Nanobody changes against the nickel metallochaperone HypA

The target was HypA, a bacterial metallochaperone that helps deliver nickel during hydrogenase maturation. The site was a largely acidic surface made of a helix, a loop and the edge of a β-strand, and the binder was a 122-residue nanobody. All structures and binding outcomes here came from computation, and none was measured.

Target sequence: MHETHLFKNILKYLEAEEKEASKKIAKIYVTISEFGTLTPEHFEDHCRETFSGTKWEDMDIEIDRIPFGPEFNITKIDFAN

Starting nanobody: QVQLQESGGGLVQPGGSLRLSCSASGSDISNYRLGWYRQALGKQRELVANIAPSGRTRYIDSVKGRFTISRDNAKNMVYLQMNSLKPEDTAVYFCNARYQFKYPSSGNDNYWGQGTQVTVSS

Predicted complex (target, then binder):
């Protein structure tokens, strides 16, 4: 199931980014293609399932729909002070 | 479109208890992070406690073991049970609701109540 693979990769990426920055992640910015199979609603649901009970459960997520480009991308990360 | 209204504040002696309630209207709060903040006279507003959609809670150190945040999604309510109250807990307490997911074209994702006064003195 490619959504499971997607979220496994998201978790690995966020851990690596926190380790490199030595700061906790406060917000991520993502884009979701308008024409892919991933919808914002499905993404939100999977985020709730995946991040619940983790250190990122309170992380803010900004979602931008784009007409063209990758089905999913993390474009920016804001770290806590 | 979420409107929040606090209640349950008042005057209480040290060691006493109060239960704050926050009623939400306009939208279902099941997917919101809910919280209580407080602001004492002359100080900045500070977090007291929050509760995630999952039910996971967080507290500042000064209230751990004394305060309990809870939510009732069916009634669109969030509560703060405050026990063993101390004079330093005196403040205006504010209910907060924050949606985790923001869309660039959308409106406000962060909502505040008007506050309720809690005064702890002999």

Numbering runs sequentially along each chain, without an antibody numbering scheme. The target's helix supplied P40, E41, E44, C47 and R48, its loop ran from W56 to M59, and its strand from D60 to D64. The nanobody laid CDR3 along that strand, while CDR1 and CDR2 reached the helix and loop. Every change below was in the nanobody, and each candidate was compared with the template, meaning the best design up to that point.

1. R98→K with Q100→R, both in CDR3, was expected to reduce affinity. In the starting design, R98 formed a salt bridge with the target's D60, and Q100 hydrogen-bonded to the backbone of M59 and paired its own backbone with I61. The candidate could not be placed reliably, so its contacts were unknown. Lysine kept the charge at 98 but may have lacked the reach and geometry of arginine. Neither change was kept.

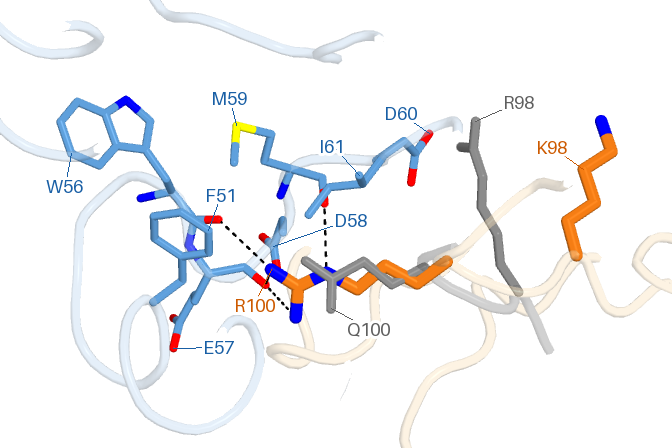
R98→K and Q100→R near the target's E57 to I61, with old side chains in gray, new ones in orange and target residues in blue. The close-ups each come from a single predicted structure, whose polar contacts are dashed; only those that persist from model to model count as bonds in the text.

2. R56→H in CDR2 and F101→K in CDR3 gave a candidate far inferior by the score. R56 had rested against the target's E57, while F101 sat between helix and strand, touching E44, C47, R48, I61 and I63. No dependable binding arrangement emerged. Putting a charge into that partly hydrophobic pocket was a plausible cause, although the histidine could have contributed. The template stayed as it was.

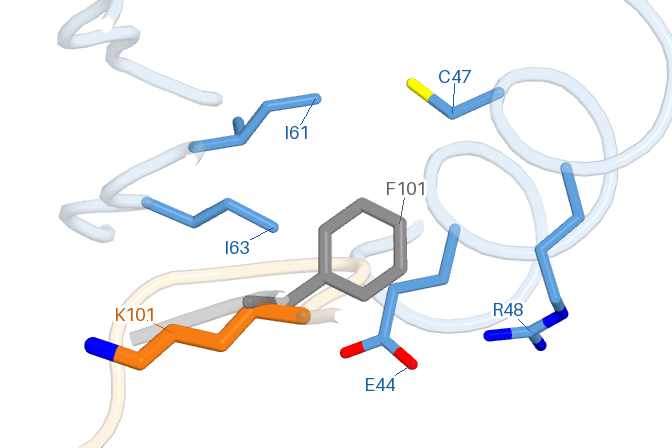
F101→K, overlaid on the template's pose, with the target's E44, C47, R48, I61 and I63.

3. With K102→Y and Y103→M in CDR3, the nanobody was expected to be a weaker binder. K102 had made backbone hydrogen bonds with the target's I61 and I63, and Y103 had lain against P40 and I63 while hydrogen-bonding to E44. The candidate's position was uncertain. Methionine could not replace the tyrosine hydroxyl, which may have mattered, but the two effects could not be separated. Both changes were dropped.

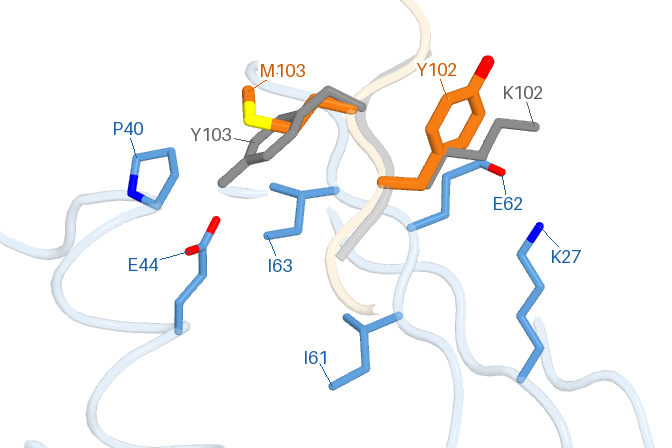
K102→Y and Y103→M beside the target's P40, E44 and I61 to I63.

4. F101→V together with K102→R was expected to reduce affinity sharply. No trustworthy model of the complex resulted. Arginine could in principle make the same backbone bonds to the target's I61 and I63 as lysine, whereas valine was much too small to fill the space of a phenyl ring. An underfilled pocket therefore seemed the likelier explanation, and the starting design remained the template.

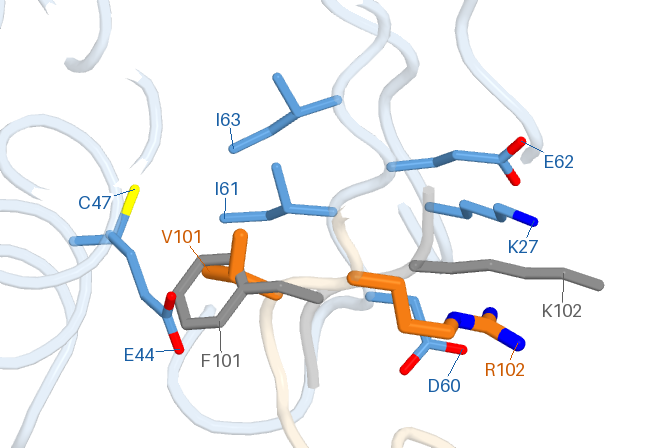
F101→V and K102→R with the target's E44, C47 and D60 to I63.

5. The CDR3 pair K102→I and P104→R was expected to enhance affinity. I102 kept the backbone bonds to the target's I61 and I63 and added packing against E62. P104 had only leaned on E62 and D64, whereas R104 made a backbone hydrogen bond with I63 and a salt bridge with D64. Isoleucine favors strand conformations, and arginine has the backbone NH that proline lacks, so both may have helped the loop pair with the target's strand. The nanobody's S54 and Y103 also gained packing on E57 and E44 respectively, while Q100 lost its bonds to M59 and I61. This candidate became the template.

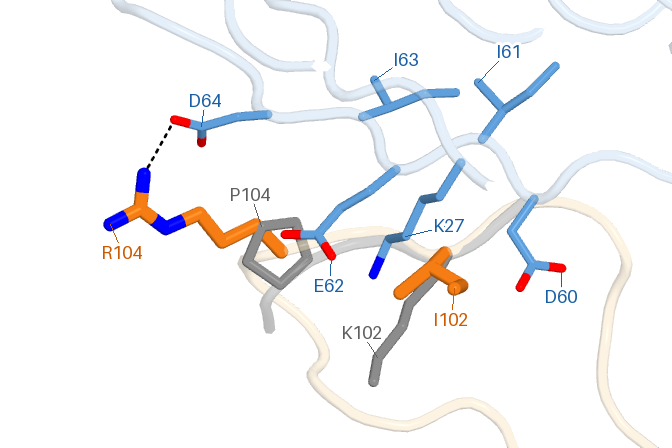
K102→I and P104→R along the target's strand from D60 to D64.

6. Combining R33→Y in CDR1 with R98→K produced what was expected to be a much weaker binder. In the template, both arginines formed salt bridges with the target's D60, and R33 also hydrogen-bonded to the backbone of D58. The candidate had no well-defined placement. Removing one positive charge and shortening the other probably left this acidic spot poorly matched. The pair was discarded.

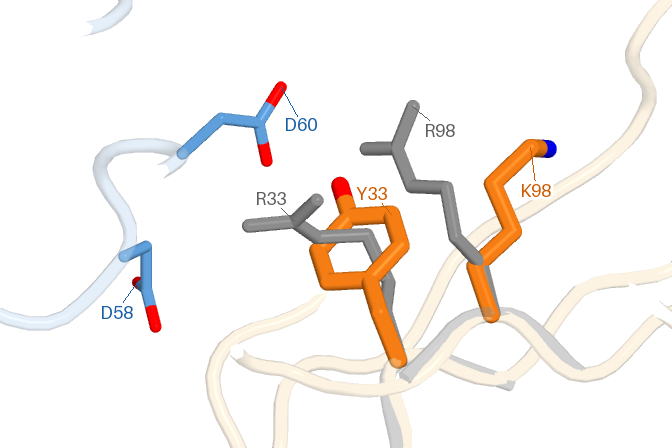
R33→Y and R98→K, superimposed on the template's pose, near the target's D58 and D60.

7. N31→D in CDR1 with Q100→R was superior by the score. N31 had simply touched the target's R48, and D31 turned that contact into a salt bridge. Q100, by now only grazing the target, gave way to an arginine that hydrogen-bonded to the backbone of E57, although the nanobody's S54 lost its hydrogen bond to that residue. Both new charges suited their surroundings, and either could have driven the gain. The result also suggested that R98→K had been the problem in candidate 1, though the template had changed since. Both changes were carried forward.

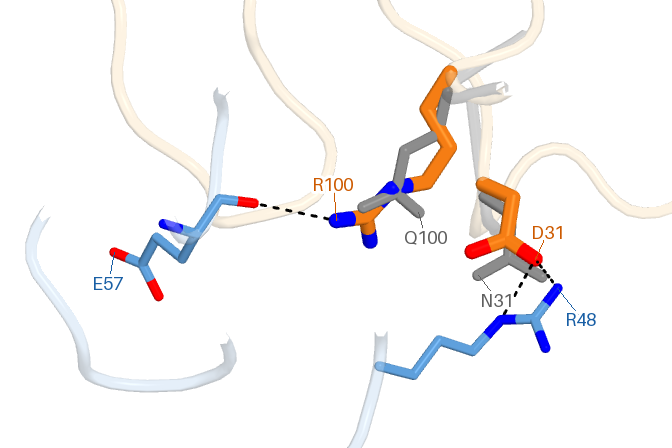
N31→D and Q100→R with the target's R48 and E57.

8. F101→K with I102→L was expected to lower affinity greatly. F101 had been nestled against the target's E44, C47, I61 and I63, with I102 paired to the strand and touching E62. The new contacts could not be read from so uncertain a model. Lysine at 101 had now accompanied a large drop with two different partners, which pointed to the loss of the ring more than to the conservative change at 102. The template was retained.

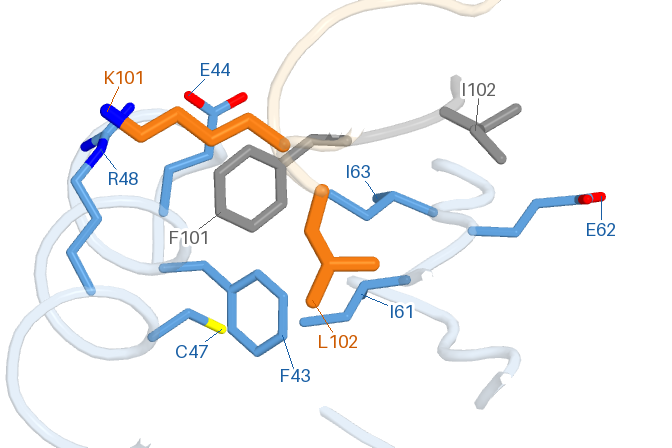
F101→K and I102→L, laid onto the template's pose, among the target's E44, C47, R48 and I61 to I63.

9. Y99→S and S105→G, both in CDR3, yielded a nanobody expected to be a stronger binder. Y99 had packed against and hydrogen-bonded to the target's E44, while S99 made no lasting contact. Position 105 had no stable contact before or after, and F101 lost its touch on I63. The contacts did not explain the gain, though smaller residues may have let the loop settle more easily. This became the new template.

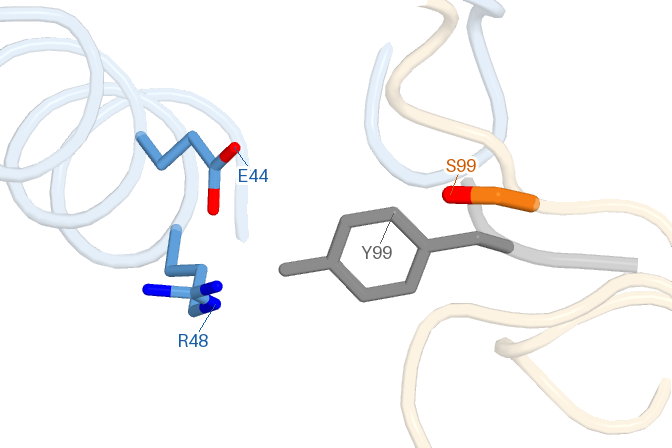
Y99→S near the target's E44 and R48.

10. R56→K with Y103→R was expected to enhance affinity. R56 had formed a salt bridge with the target's D58 but also lay close to the positively charged K24. K56 bridged to E57 instead, without that unfavorable neighbor. R103 kept the tyrosine's packing on P40, gave up I63, and replaced the hydrogen bond to E44 with a salt bridge. Better charge matching at either position could have accounted for the result, and both changes entered the template.

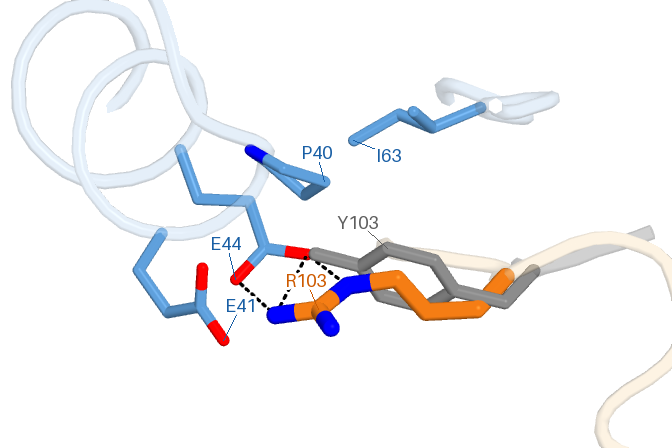
Y103→R with the target's P40, E41, E44 and I63.

11. R33→H plus F101→L was far inferior by the score. H33 only brushed the target's D58 and D60, where arginine had made a hydrogen bond and a salt bridge. L101 still reached E44 and I61 but no longer touched C47 or R48, and the nanobody's K56 lost its bridge to E57. Leucine was hydrophobic yet apparently could not cover the pocket as the ring had, though the loss at 33 may have mattered as well. Neither change was adopted.

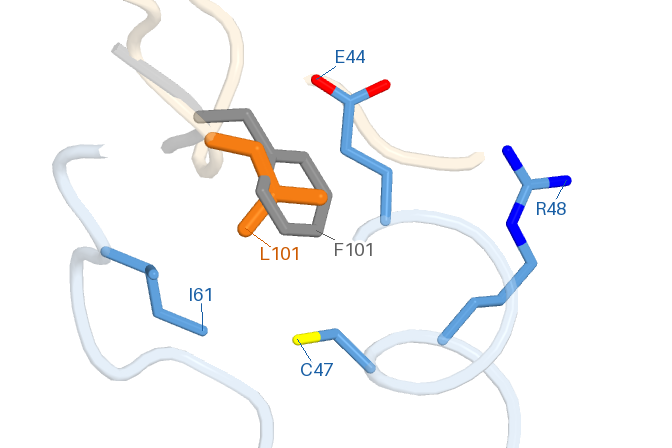
F101→L facing the target's E44, C47, R48 and I61.

12. The candidate carrying F101→I and R104→F was expected to be a much weaker binder. F101 had contacted the target's E44, C47, R48 and I61, and R104 had bonded to the backbone of I63 while lying against D64. The complex could not be modelled with confidence. Isoleucine was another smaller substitute for the ring, and phenylalanine at 104 offered no charge to the nearby acids, so both were plausible liabilities. The template stood.

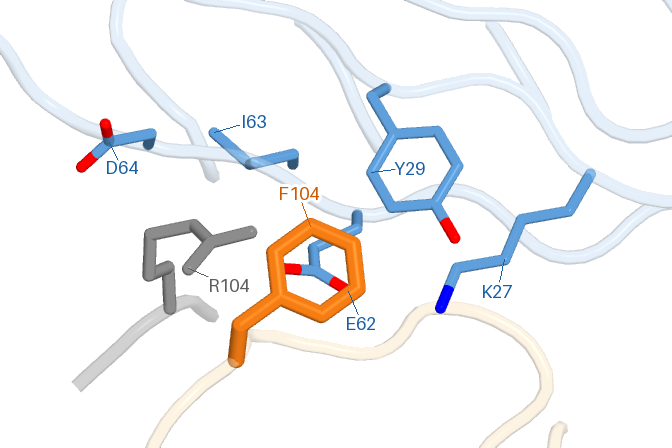
R104→F, placed on the template's pose, near the target's K27, Y29 and E62 to D64.

13. Affinity was expected to fall with R98→H and R103→L. H98 made no persistent contact, so the salt bridge from this position to the target's D60 disappeared. L103 packed against P40 and I63 but could not bridge to E44. The extra hydrophobic contact apparently did not make up for the lost charge pairs, and the changes were set aside.

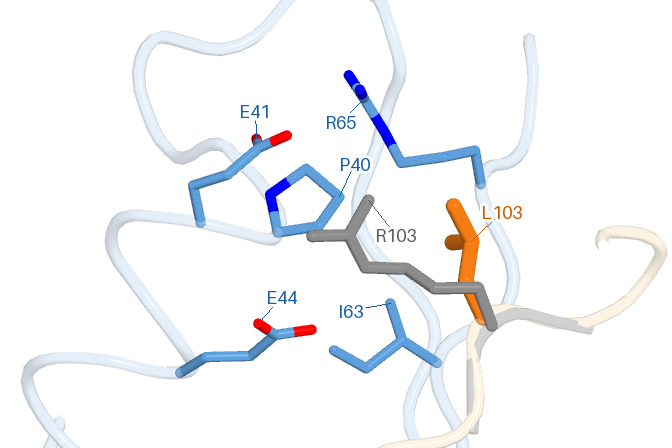
R103→L beside the target's P40, E41, E44, I63 and R65.

14. R98→Y with R100→Y was expected to reduce affinity substantially. R98 had paired with the target's D60. In this template, R100 hydrogen-bonded to the backbone of E57 and M59 and paired its main chain with I61. The candidate found no convincing position on the target. Two neutral rings probably suited this acidic stretch less well than two flexible, positive hydrogen-bond donors. Both arginines stayed.

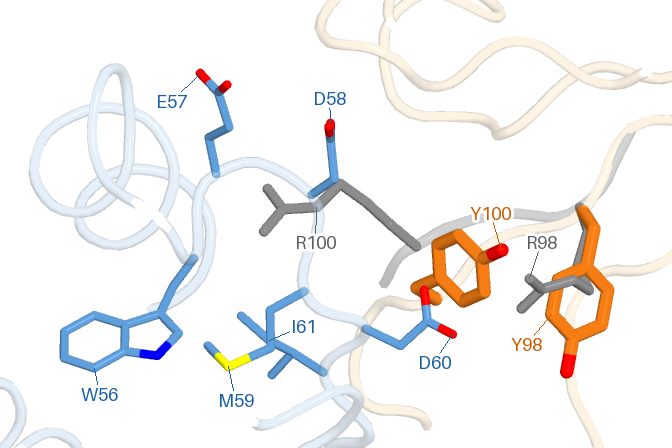
R98→Y and R100→Y, overlaid on the template's pose, by the target's W56 to I61.

15. R33→H with R103→I was inferior by the score. H33 managed a hydrogen bond to the target's D60 but lost the salt bridge and the contacts with D58. I103 touched I63 in place of P40 and E44. Elsewhere, the nanobody's P53 came to rest on D58, and its K56 moved near the target's like-charged K24. The drop was smaller than in candidate 11, which shared R33→H, suggesting that F101→L cost more than R103→I. The template was unchanged.

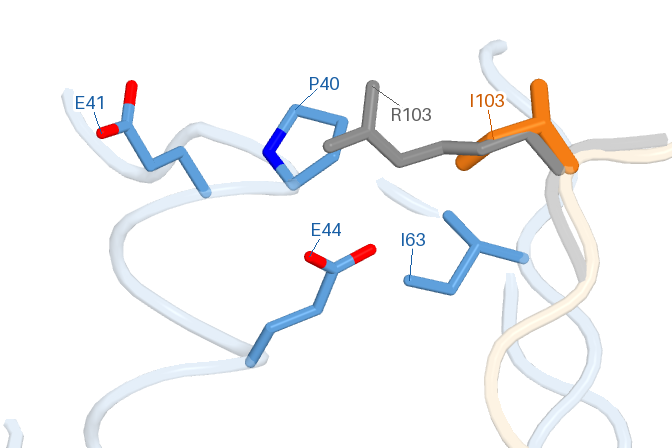
R103→I with the target's P40, E41, E44 and I63.

16. R100→G and R103→Y made a nanobody expected to bind much more weakly. R100 had held the backbone of the target's loop and strand, and R103 had contacted P40 and bridged to E44. No reliable pose was obtained. Tyrosine at 103 had been accommodated in earlier templates, so suspicion fell mainly on glycine, which removed a side chain and may have loosened the strand pairing. The candidate was not kept.

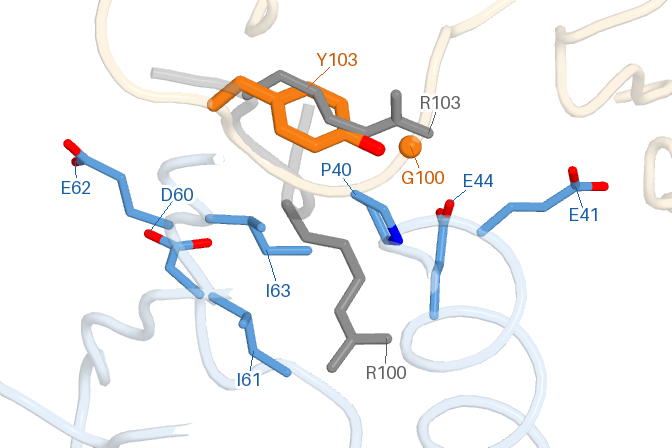
R100→G and R103→Y with the target's P40, E41, E44 and D60 to I63.

17. D31→R with K56→R was far inferior by the score. R31 still touched the target's R48, but two positive charges now faced each other where there had been a salt bridge. R56 made only glancing contact with D58, and the bridge to E57 was gone. Since earlier templates had carried R56, the charge reversal at 31 was probably the larger cost. Neither change was kept.

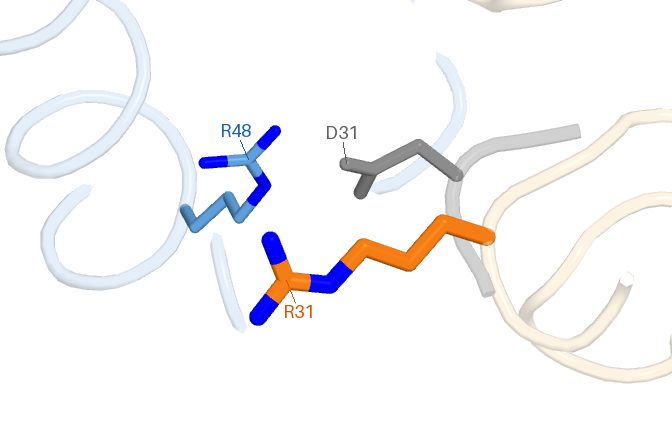
D31→R next to the target's R48.

The best design overall was candidate 10, which was expected to be a much stronger binder than the start and had a confidently predicted interface. It carried N31→D, R56→K, Y99→S, Q100→R, K102→I, Y103→R, P104→R and S105→G.

Final nanobody: QVQLQESGGGLVQPGGSLRLSCSASGSDISDYRLGWYRQALGKQRELVANIAPSGKTRYIDSVKGRFTISRDNAKNMVYLQMNSLKPEDTAVYFCNARSRFIRRGSGNDNYWGQGTQVTVSS

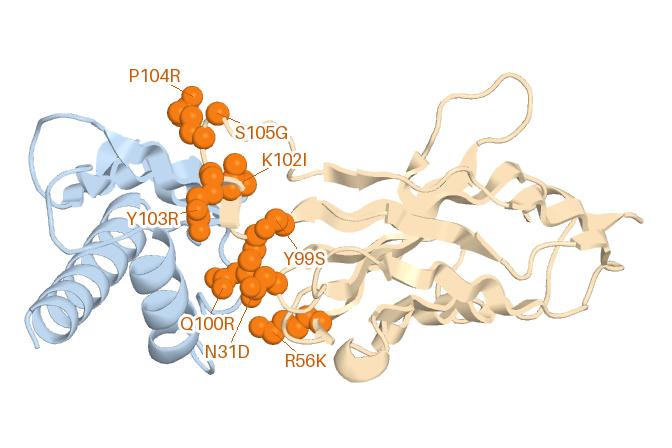
The final complex, with the target in pale blue, the nanobody in pale orange and the side chains that differ from the start as orange spheres.

The predictions favored a CDR3 that paired its backbone with the target's I61 and I63 through positions 100, 102 and 104, with a strand-friendly isoleucine at 102 and arginines at the other two. They favored phenylalanine at 101, set against E44, C47, R48 and I61. Around that core, the preferred side chains complemented the target's charges: R33 and R98 for D60, K56 for E57, R103 for E44, and D31 for R48. Small residues at 99 and 105 were favored together, for reasons the contacts left unclear.

The changes to avoid, by these predictions, were lysine or an aliphatic residue at 101, replacement of the arginines at 33, 98, 100 or 103, and a positive charge facing the target's R48. Because changes always came in pairs, these preferences were inferences, best supported where a pattern recurred, as it did at 98 and 101.